# Stepwise changes to a minibinder for a methionine synthase activation subunit

The target was the activation subunit of vitamin B12 dependent methionine synthase from Bacillota, or possibly one domain of it: MTVIPENEVLRYLGVSRAEEPLCAEVRSVCQSMEQCITPRSVWQEYPCSAADTSVSFGGITFDGTDLVRHLKGCSSLLLFAATLGVEADRMARMESLRSMARGSMVHAAGAAMIEQYCDDVQEALSTEYEARGLYLRPRYSPGYGDLSLSRQADFFRLLELPKRLGLSLNEHFIMTPSKSVTAVIGISAEPKKSFRKCRNCGRIDCPFRREG

The starting design was a 73-residue minibinder with three helices: MSEEAKELLEFFEALLKRFEKEFNKKNFKKDSRAKEIMFNIEQMLEWLKKGKATEADLEFMRYMRKQYKKILR

This is the structural model for those sequences.
């Protein structure tokens, strides 16, 4: 069961200080979602090689100077995907019929939930890889930096996402269900820039730091 | 549409345009927080334009306007 961080829900709503009536409603939404939603994920490891502006793996090539920088020092990577599934989308629609505010809360809680789930999965993976002297980088998704959103299609093909996770992709490379993630996760023998170190880093100017 | 609903509509339309400008200036990444805030604004605008907002919805929108003014300033 993925525990939804209520502070992250408020952050996604854009609320800096919540009064108790809002907090209680957010808590109610989160508890319902935690009971009804079972997140799922898949991943596959690939050896990779980098050129000046591209990374190659699995018979394909991703272009991106920012991507190459993010993956510097990585000789392999994980293709990763995760989803809350259709139930999160259904709950947002159902709650919107009850009140617009609750529908918005479900949507924001879904964003917090999928991110927390991905972090939980990656933390468990980091433990396994670190036992082998290997370190996972933060997730890097299509559409971020200079990695084209069109590369979503390669995740779908290589990971068999429709079959394995029930995902679909439209002509604009938007995924359904809506609370879904695809990402490249670099694997390096270097402990610097690791996912765990970036999550715990106090550096304010780090490009990988998440606010939160 | 009531006077209050028109004021809320004007506020959220202006706010959405500002968020869209900030997104278009950046070549790198969409901020997932900004994306979620924009979604919430779009939902509030939809309810206002369709005349679907109840008094409770308007109360929520007034609260969100107060919160979002802090982000702008």
């Amino acid at each position: 069961m993925t525990v939804i961080p209520e502070n992250e829900v408020l952050r996604y709503l854009g609320v800096s200080r919540a009064e108790e009536p809002l907090c209680a409603e957010v808590r109610s939404v989160c508890q319902s979602m935690e009971q009804c939603i079972t997140p799922r994920s898949v991943w596959q490891e690939y050896p990779c090689s980098a050129a000046d502006t591209s990374v190659s793996f699995g018979g394909i090539t991703f272009d991106g100077t920012d991507l190459v920088r993010h993956l510097k020092g990585c000789s392999s990577l994980l293709l990763f995907a995760a989803t809350l599934g259709v139930e999160a989308d259904r709950m947002a629609r159902m709650e919107s019929l009850r009140s617009m505010a609750r529908g918005s809360m479900v949507h924001a809680a879904g964003a917090a939930m999928i991110e927390q789930y991905c972090d939980d999965v990656q933390e468990a993976l980091s433990t396994e890889y670190e036992a082998r002297g290997l370190y996972l980088r933060p997730r890097y998704s299509p559409g971020y930096g200079d990695l084209s959103l069109s590369r979503q299609a390669d995740f779908f093909r290589l990971l068999e996402l429709p079959k394995r996770l029930g995902l679909s992709l439209n002509e604009h490379f938007i995924m359904t269900p809506s609370k879904s993630v695809t990402a490249v996760i670099g694997i390096s023998a270097e402990p610097k820039k690791s996912f765990r170190k970036c999550r715990n880093c106090g550096r304010i100017d780090c490009p990988f730091r998440r606010e939160g | 549409m009531s006077e209050e609903a028109k004021e809320l509509l004007e506020f959220f339309e202006a706010l959405l345009k500002r968020f869209e400008k900030e997104f278009n200036k950046k070549n790198f990444k969409k901020d997932s927080r900004a994306k979620e805030i924009m979604f919430n604004i779009e939902q509030m605008l939809e309810w206002l334009k369709k005349g679907k907002a109840t008094e409770a919805d308007l109360e929520f929108m007034r609260y969100m306007r107060k919160q979002y003014k802090k982000i702008l300033r």

The site centered on two stretches of the target, one running from Arg11 through a loop to Leu22, the other a helix from Met100 to Ala111. The binder laid its second and third helices across both. All structures and effects on binding described here were computed, not measured. Each variant introduced two replacements into the running best, initially the starting design.

## 1. F28W and F60L

The binder's loop residue Phe28 grazed target Tyr144 and Gly145, while Phe60, in helix 3, rested against target Met100 and Ala101. Predicted affinity fell sharply with F28W and F60L, and neither was kept. No reliable bound arrangement emerged. Leucine may have filled the space at position 60 poorly, but the larger tryptophan could also have interfered.

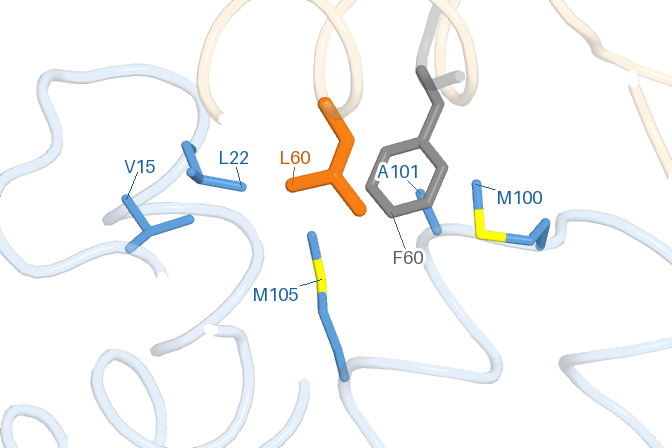
F60L near target Met100, Ala101 and Met105, with the old side chain gray, the new one orange and target residues blue. Each close-up shows one of several predicted models, with close polar atoms joined by dashes; the description keeps to bonds found in a majority of the models.

## 2. R33Q and E36F

In binder helix 2, Arg33 touched target Arg11 and Tyr12. Glu36 formed a salt bridge with target Lys179 and a hydrogen bond with His107. Adding R33Q and E36F was predicted to make binding much weaker, and the pair was discarded.

The binder shifted. Gln33 preserved a hydrogen bond to the target's Arg11 backbone, and Phe36 lay against target Tyr12, Leu13, His107 and Ala108. This packing probably could not compensate for losing both polar interactions of the carboxylate.

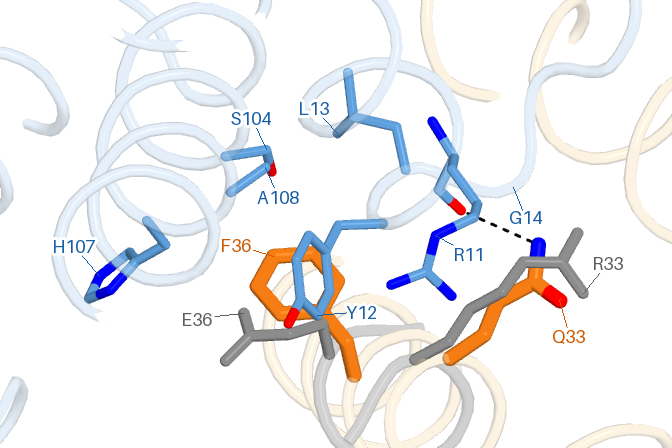
E36F and R33Q beside target Arg11, Tyr12 and His107.

## 3. F39T and D57S

Binder Phe39, in helix 2, lay against target His107, and Asp57, in helix 3, hydrogen-bonded to the target's Met100 backbone. With F39T and D57S, the modelled binder appeared to bind far less tightly, so the starting design remained. The variant could not be placed with confidence. Either shorter side chain might have failed to reach its former partner.

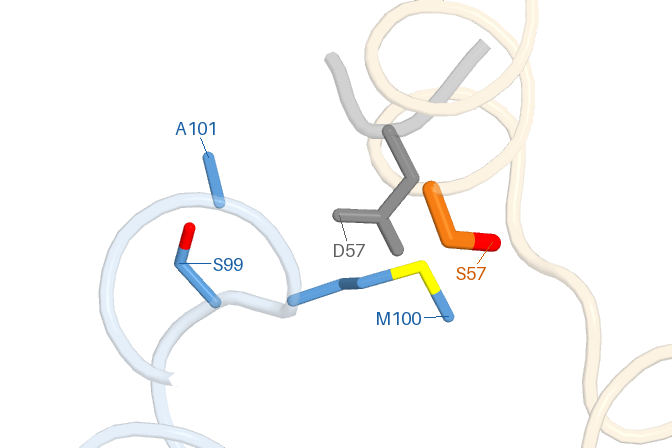
D57S beside target Ser99, Met100 and Ala101.

## 4. D57T and Q67W

Along binder helix 3, Asp57 bonded to the target backbone at Met100, while Gln67 did so at Ser16 and also touched Val15. If D57T and Q67W were applied, binding was expected to drop steeply, and both were set aside. There was no dependable complex to inspect, but threonine's shorter reach and tryptophan's bulk could each have disrupted a backbone hydrogen bond.

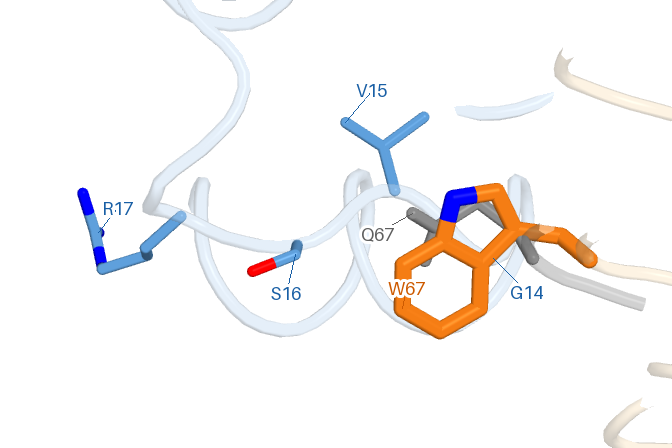
Q67W beside target Gly14, Val15, Ser16 and Arg17.

## 5. F39M and Y63L

Binder Phe39 touched target His107. Tyr63, in helix 3, contacted target Val15 and Leu22 and hydrogen-bonded to the Arg17 backbone. By the prediction, F39M and Y63L probably left the binder binding less tightly, and they were not retained.

Met39 still met target His107, but Leu63 kept only Leu22. The binder moved, gaining contacts elsewhere while its Glu36 lost the bond to target His107. Leucine's inability to combine packing with a side-chain hydrogen bond plausibly contributed.

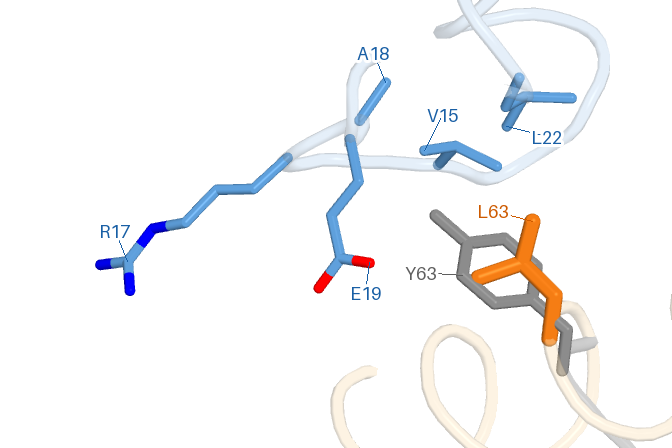
Y63L near target Val15, Arg17 and Leu22.

## 6. S32F and R33Q

Early in binder helix 2, Ser32 hydrogen-bonded to target Tyr12, and Arg33 sat near the similarly charged target Arg11. Predicted affinity stayed about level with S32F and R33Q, leaving the running best unchanged.

Phe32 packed against target Tyr12 and Tyr144, while Gln33 kept the bond to the Arg11 backbone. Relief of charge repulsion may have offset the lost serine bond, or both changes may have mattered little.

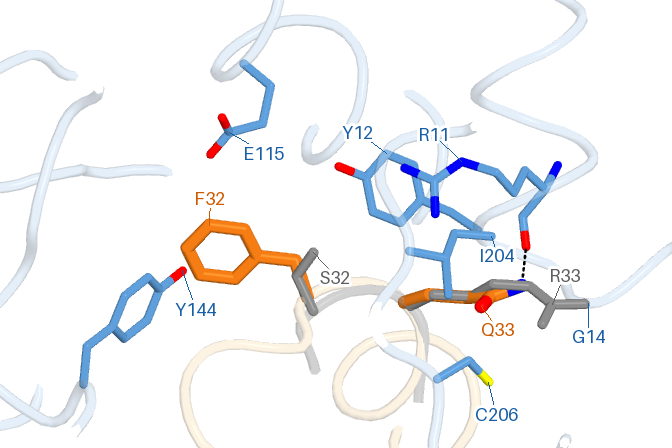
R33Q and S32F near target Arg11, Tyr12 and Tyr144.

## 7. F39L and F60A

Both binder rings faced the same target helix, Phe39 at His107 and Phe60 at Met100 and Ala101. Adding F39L and F60A was expected to weaken binding greatly, and the variant was dropped. No convincing placement was found. Removing so much nonpolar surface was a likely cause, although the two effects could not be separated.

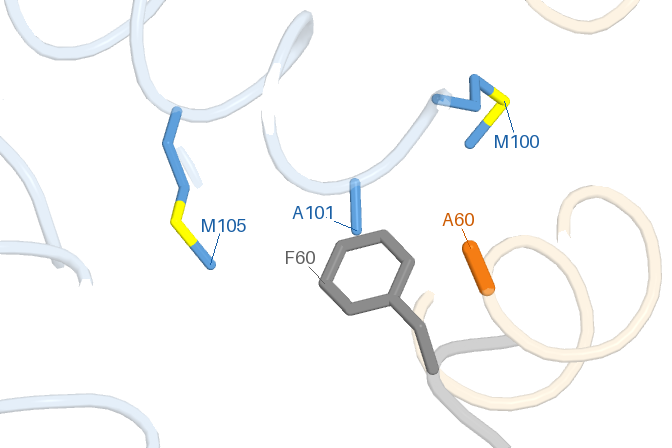
F60A beside target Met100, Ala101 and Met105.

## 8. M44Q and Y68Q

Binder Met44, in helix 2, touched target Met100. Tyr68, in helix 3, covered target Gly14 and bonded to the Leu13 backbone. With M44Q and Y68Q, computed binding appeared much weaker, and neither was adopted.

The glutamines kept those partners, and Gln68 added a bond to the target's Gly14 backbone. However, the binder shifted, and its Arg33, Asn40 and Gln67 lost hydrogen bonds. The larger, less polar originals may have held the helices in register.

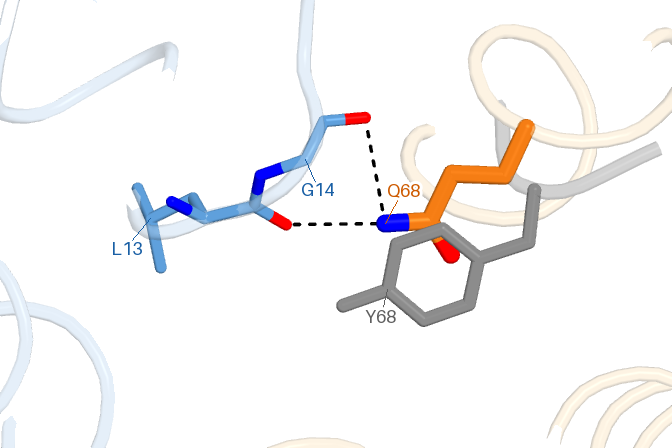
Y68Q beside target Leu13 and Gly14.

## 9. R33Q and W47A

Toward opposite ends of binder helix 2, Arg33 brought positive charge close to target Arg11, and Trp47 leaned on target Met100. If R33Q and W47A were applied, binding was predicted to go up. This variant became the running best.

Gln33 kept the bond to the target's Arg11 backbone and reached Ile204, while Ala47 still touched target Met100. As the binder resettled, Asp57 gained packing against target Met100 and a bond to the Ala101 backbone, and Phe60 reached target Met105. Less repulsion and less bulk may have allowed a better fit, but neither replacement was tested alone.

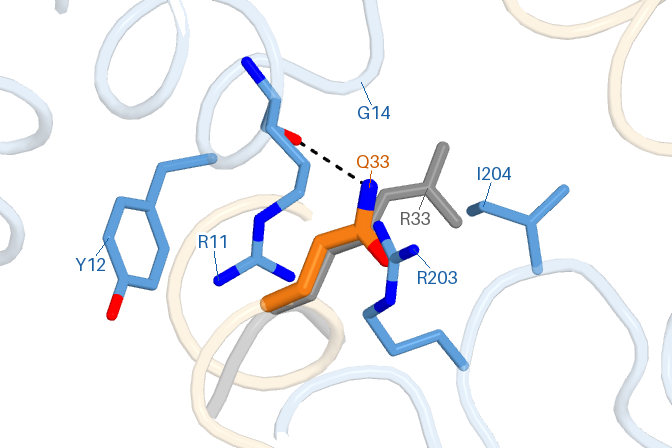
R33Q near target Arg11, Tyr12 and Ile204.

## 10. D57E and F60L

Binder Asp57 now bonded to the backbone of target Met100 and Ala101, and Phe60 contacted both residues and Met105. In the model, D57E and F60L probably left binding far weaker, so they were rejected. The bound position was too uncertain to interpret. Since charge and nonpolar character were conserved, length or shape seemed to matter at one or both positions.

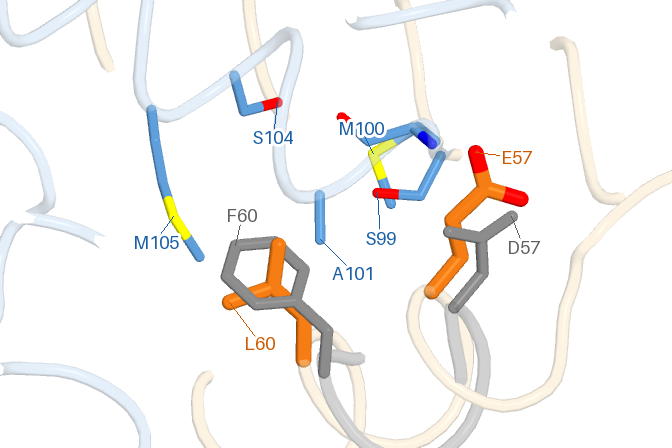
D57E and F60L, laid onto the earlier design's pose, near target Met100, Ala101 and Met105.

## 11. F19M and A47M

Binder Phe19, in helix 1, touched target Phe208, and Ala47 touched target Met100. Predicted affinity was essentially flat with F19M and A47M, and the running best stood.

Met19 made no lasting contact, while Met47 still met target Met100. The binder shifted, giving up the recent gains of Asp57 and Phe60 as the latter reached target Ser104. Those particular gains therefore seemed replaceable.

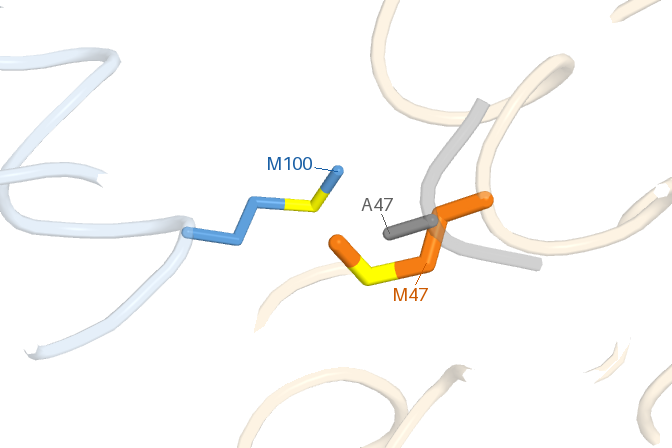
A47M beside target Met100.

## 12. K30L and Q67E

The binder's loop residue Lys30 lay against target Gly143 and Tyr144, while Gln67 at this stage touched only target Val15. Adding K30L and Q67E was predicted to make binding tighter, and both were carried forward.

Glu67 hydrogen-bonded to the backbone and side chain of target Ser16. Leu30 had no persistent partner, but neighboring Lys29 bonded to the target's Gly145 backbone, and Phe60 reached target Leu22. A carboxylate can accept bonds from both a backbone NH and a hydroxyl, which may explain the gain, although the loop change could also have helped.

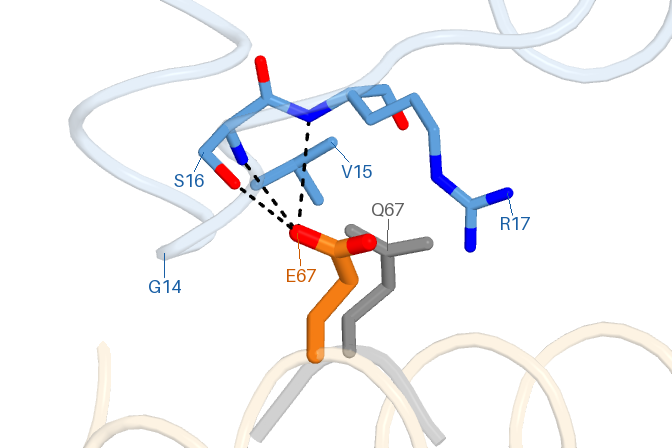
Q67E beside target Val15, Ser16 and Arg17.

## 13. F23N and N27E

Neither binder Phe23, in helix 1, nor Asn27, in the following loop, consistently touched the target. With F23N and N27E, the modelled binder appeared to bind about as tightly, and the pair was not kept. The new residues also stayed clear of the target, which probably explained the tolerance.

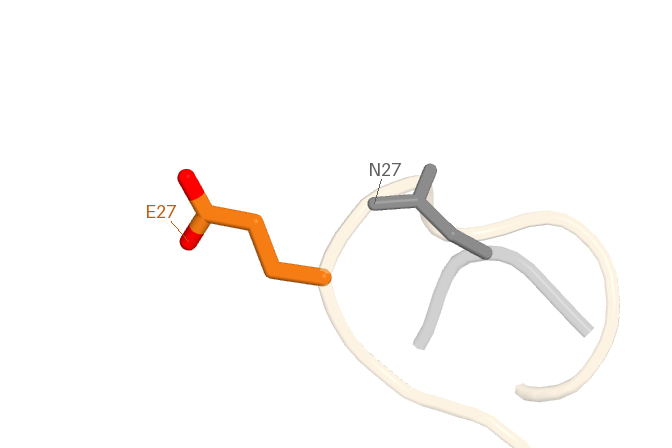
N27E, with the old binder laid onto the new pose and no target residue close enough to draw.

## 14. K26Q and I71L

Binder Lys26, in helix 1, had no regular partner, whereas Ile71, late in helix 3, touched target Cys206 and Phe208. If K26Q and I71L were applied, binding was expected to stay roughly flat, so the running best remained. Gln26 likewise lacked a partner, and Leu71 kept only target Phe208. A similar nonpolar side chain apparently sufficed here.

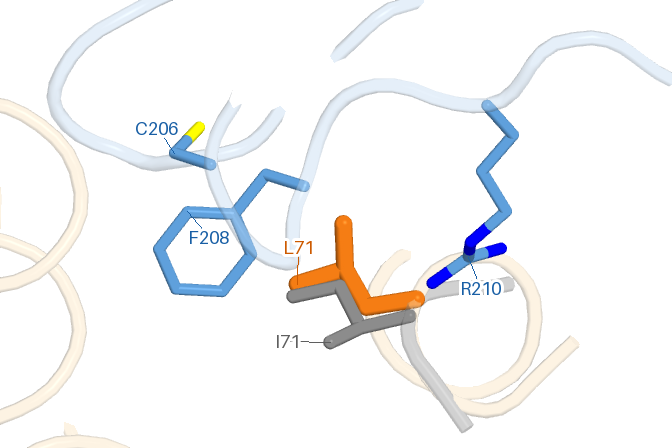
I71L near target Cys206, Phe208 and Arg210.

## 15. S32Y and Q43L

In binder helix 2, Ser32 now only brushed target Tyr12, and Gln43 grazed target Met100 and Ser104. As computed, S32Y and Q43L probably left the binder binding less tightly, and both were discarded.

Leu43 and Phe60 packed against target Ser104, while Tyr32 made only glancing contacts with target Tyr12, Glu115 and Ser141. These contacts did not explain the decline.

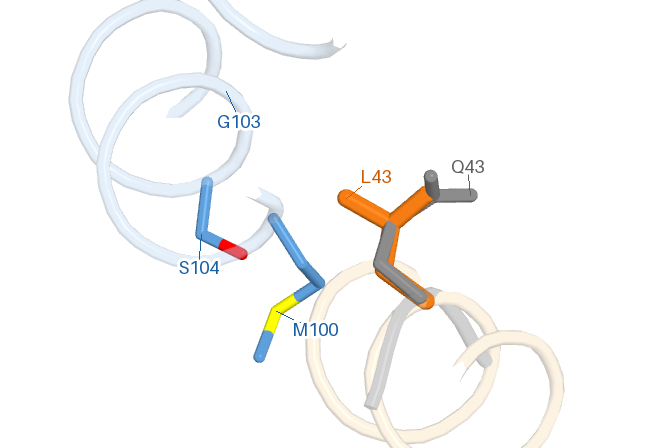
Q43L near target Met100, Gly103 and Ser104.

## 16. F19L and I37G

Binder Phe19 rested on target Phe208, and Ile37, in helix 2, covered target Gly14. Predicted affinity dropped sharply with F19L and I37G, and neither was retained.

Leu19 contacted target Pro207 and Phe208, but Gly37 no longer covered target Gly14. Because position 19 had tolerated methionine, I37G was the likelier cause, though not isolated. Glycine both removes packing surface and tends to destabilize helices.

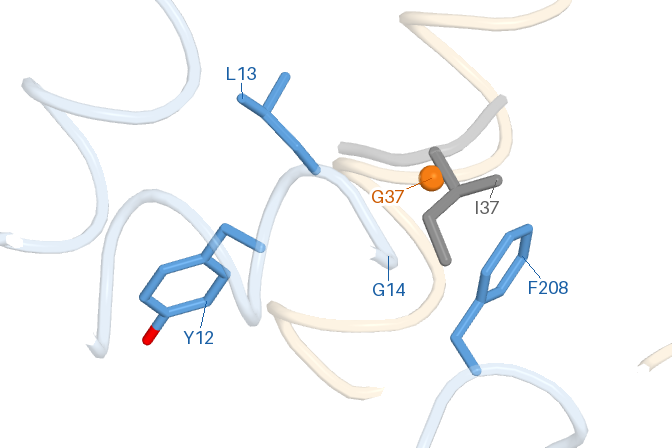
I37G near target Tyr12, Gly14 and Phe208.

## 17. D31Y and K66Y

The binder's loop residue Asp31 touched target Ile204, and Lys66, in helix 3, skimmed target Glu19. Adding D31Y and K66Y was predicted to make binding weaker, and the running best was kept.

Tyr31 only grazed target Gly143, and Tyr66 found no stable partner. The binder shifted, losing hydrogen bonds from Lys29 to target Gly145 and from Asp57 to target Ala101. A bulky ring in the loop may have disturbed the fit.

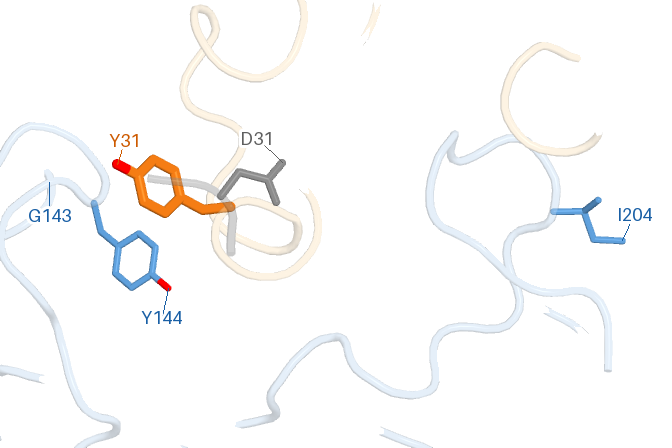
D31Y near target Gly143, Tyr144 and Ile204.

## The final design and what the target favored

The best design overall carried K30L, R33Q, W47A and Q67E and was predicted to bind more tightly than the start, with a confidently modelled interface: MSEEAKELLEFFEALLKRFEKEFNKKNFKLDSQAKEIMFNIEQMLEALKKGKATEADLEFMRYMRKEYKKILR

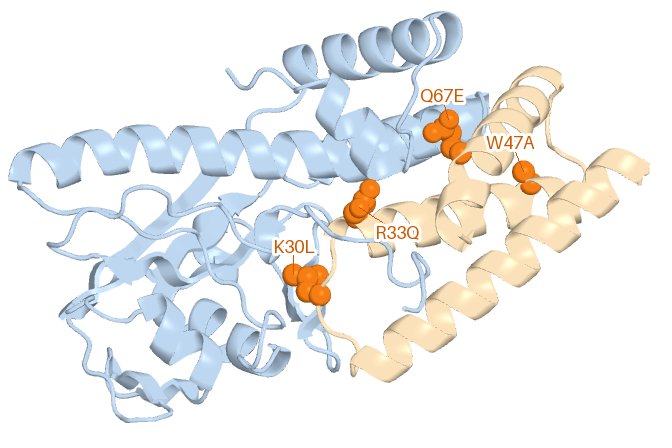
The final complex, with the target pale blue, the binder pale orange and side chains that differ from the start as orange spheres.

The predictions favored nonpolar cover for the target's helix, with binder Phe39 against His107, and binder Met44, Phe60 and Met61 around Met100. Over the target's Gly14 and Val15, they favored binder Ile37 and Met64 together with Tyr63 and Tyr68, whose hydroxyls could reach the backbone.

The preferred polar groups were precisely placed. Binder Glu36 met target Lys179 and His107, Asn40 met target Ser104, the short Asp57 met the target backbone at Met100 and Ala101, and Glu67 met target Ser16. The better designs also had neutral glutamine at binder position 33, beside target Arg11, and something smaller than tryptophan at 47.

Since replacements came in pairs, these individual preferences remained inferences. With that caution, the predictions argued against shrinking the binder's aromatic residues at 39, 60, 63 and 68, replacing the carboxylates at 36 and 57, or putting tryptophan at 67 or glycine at 37.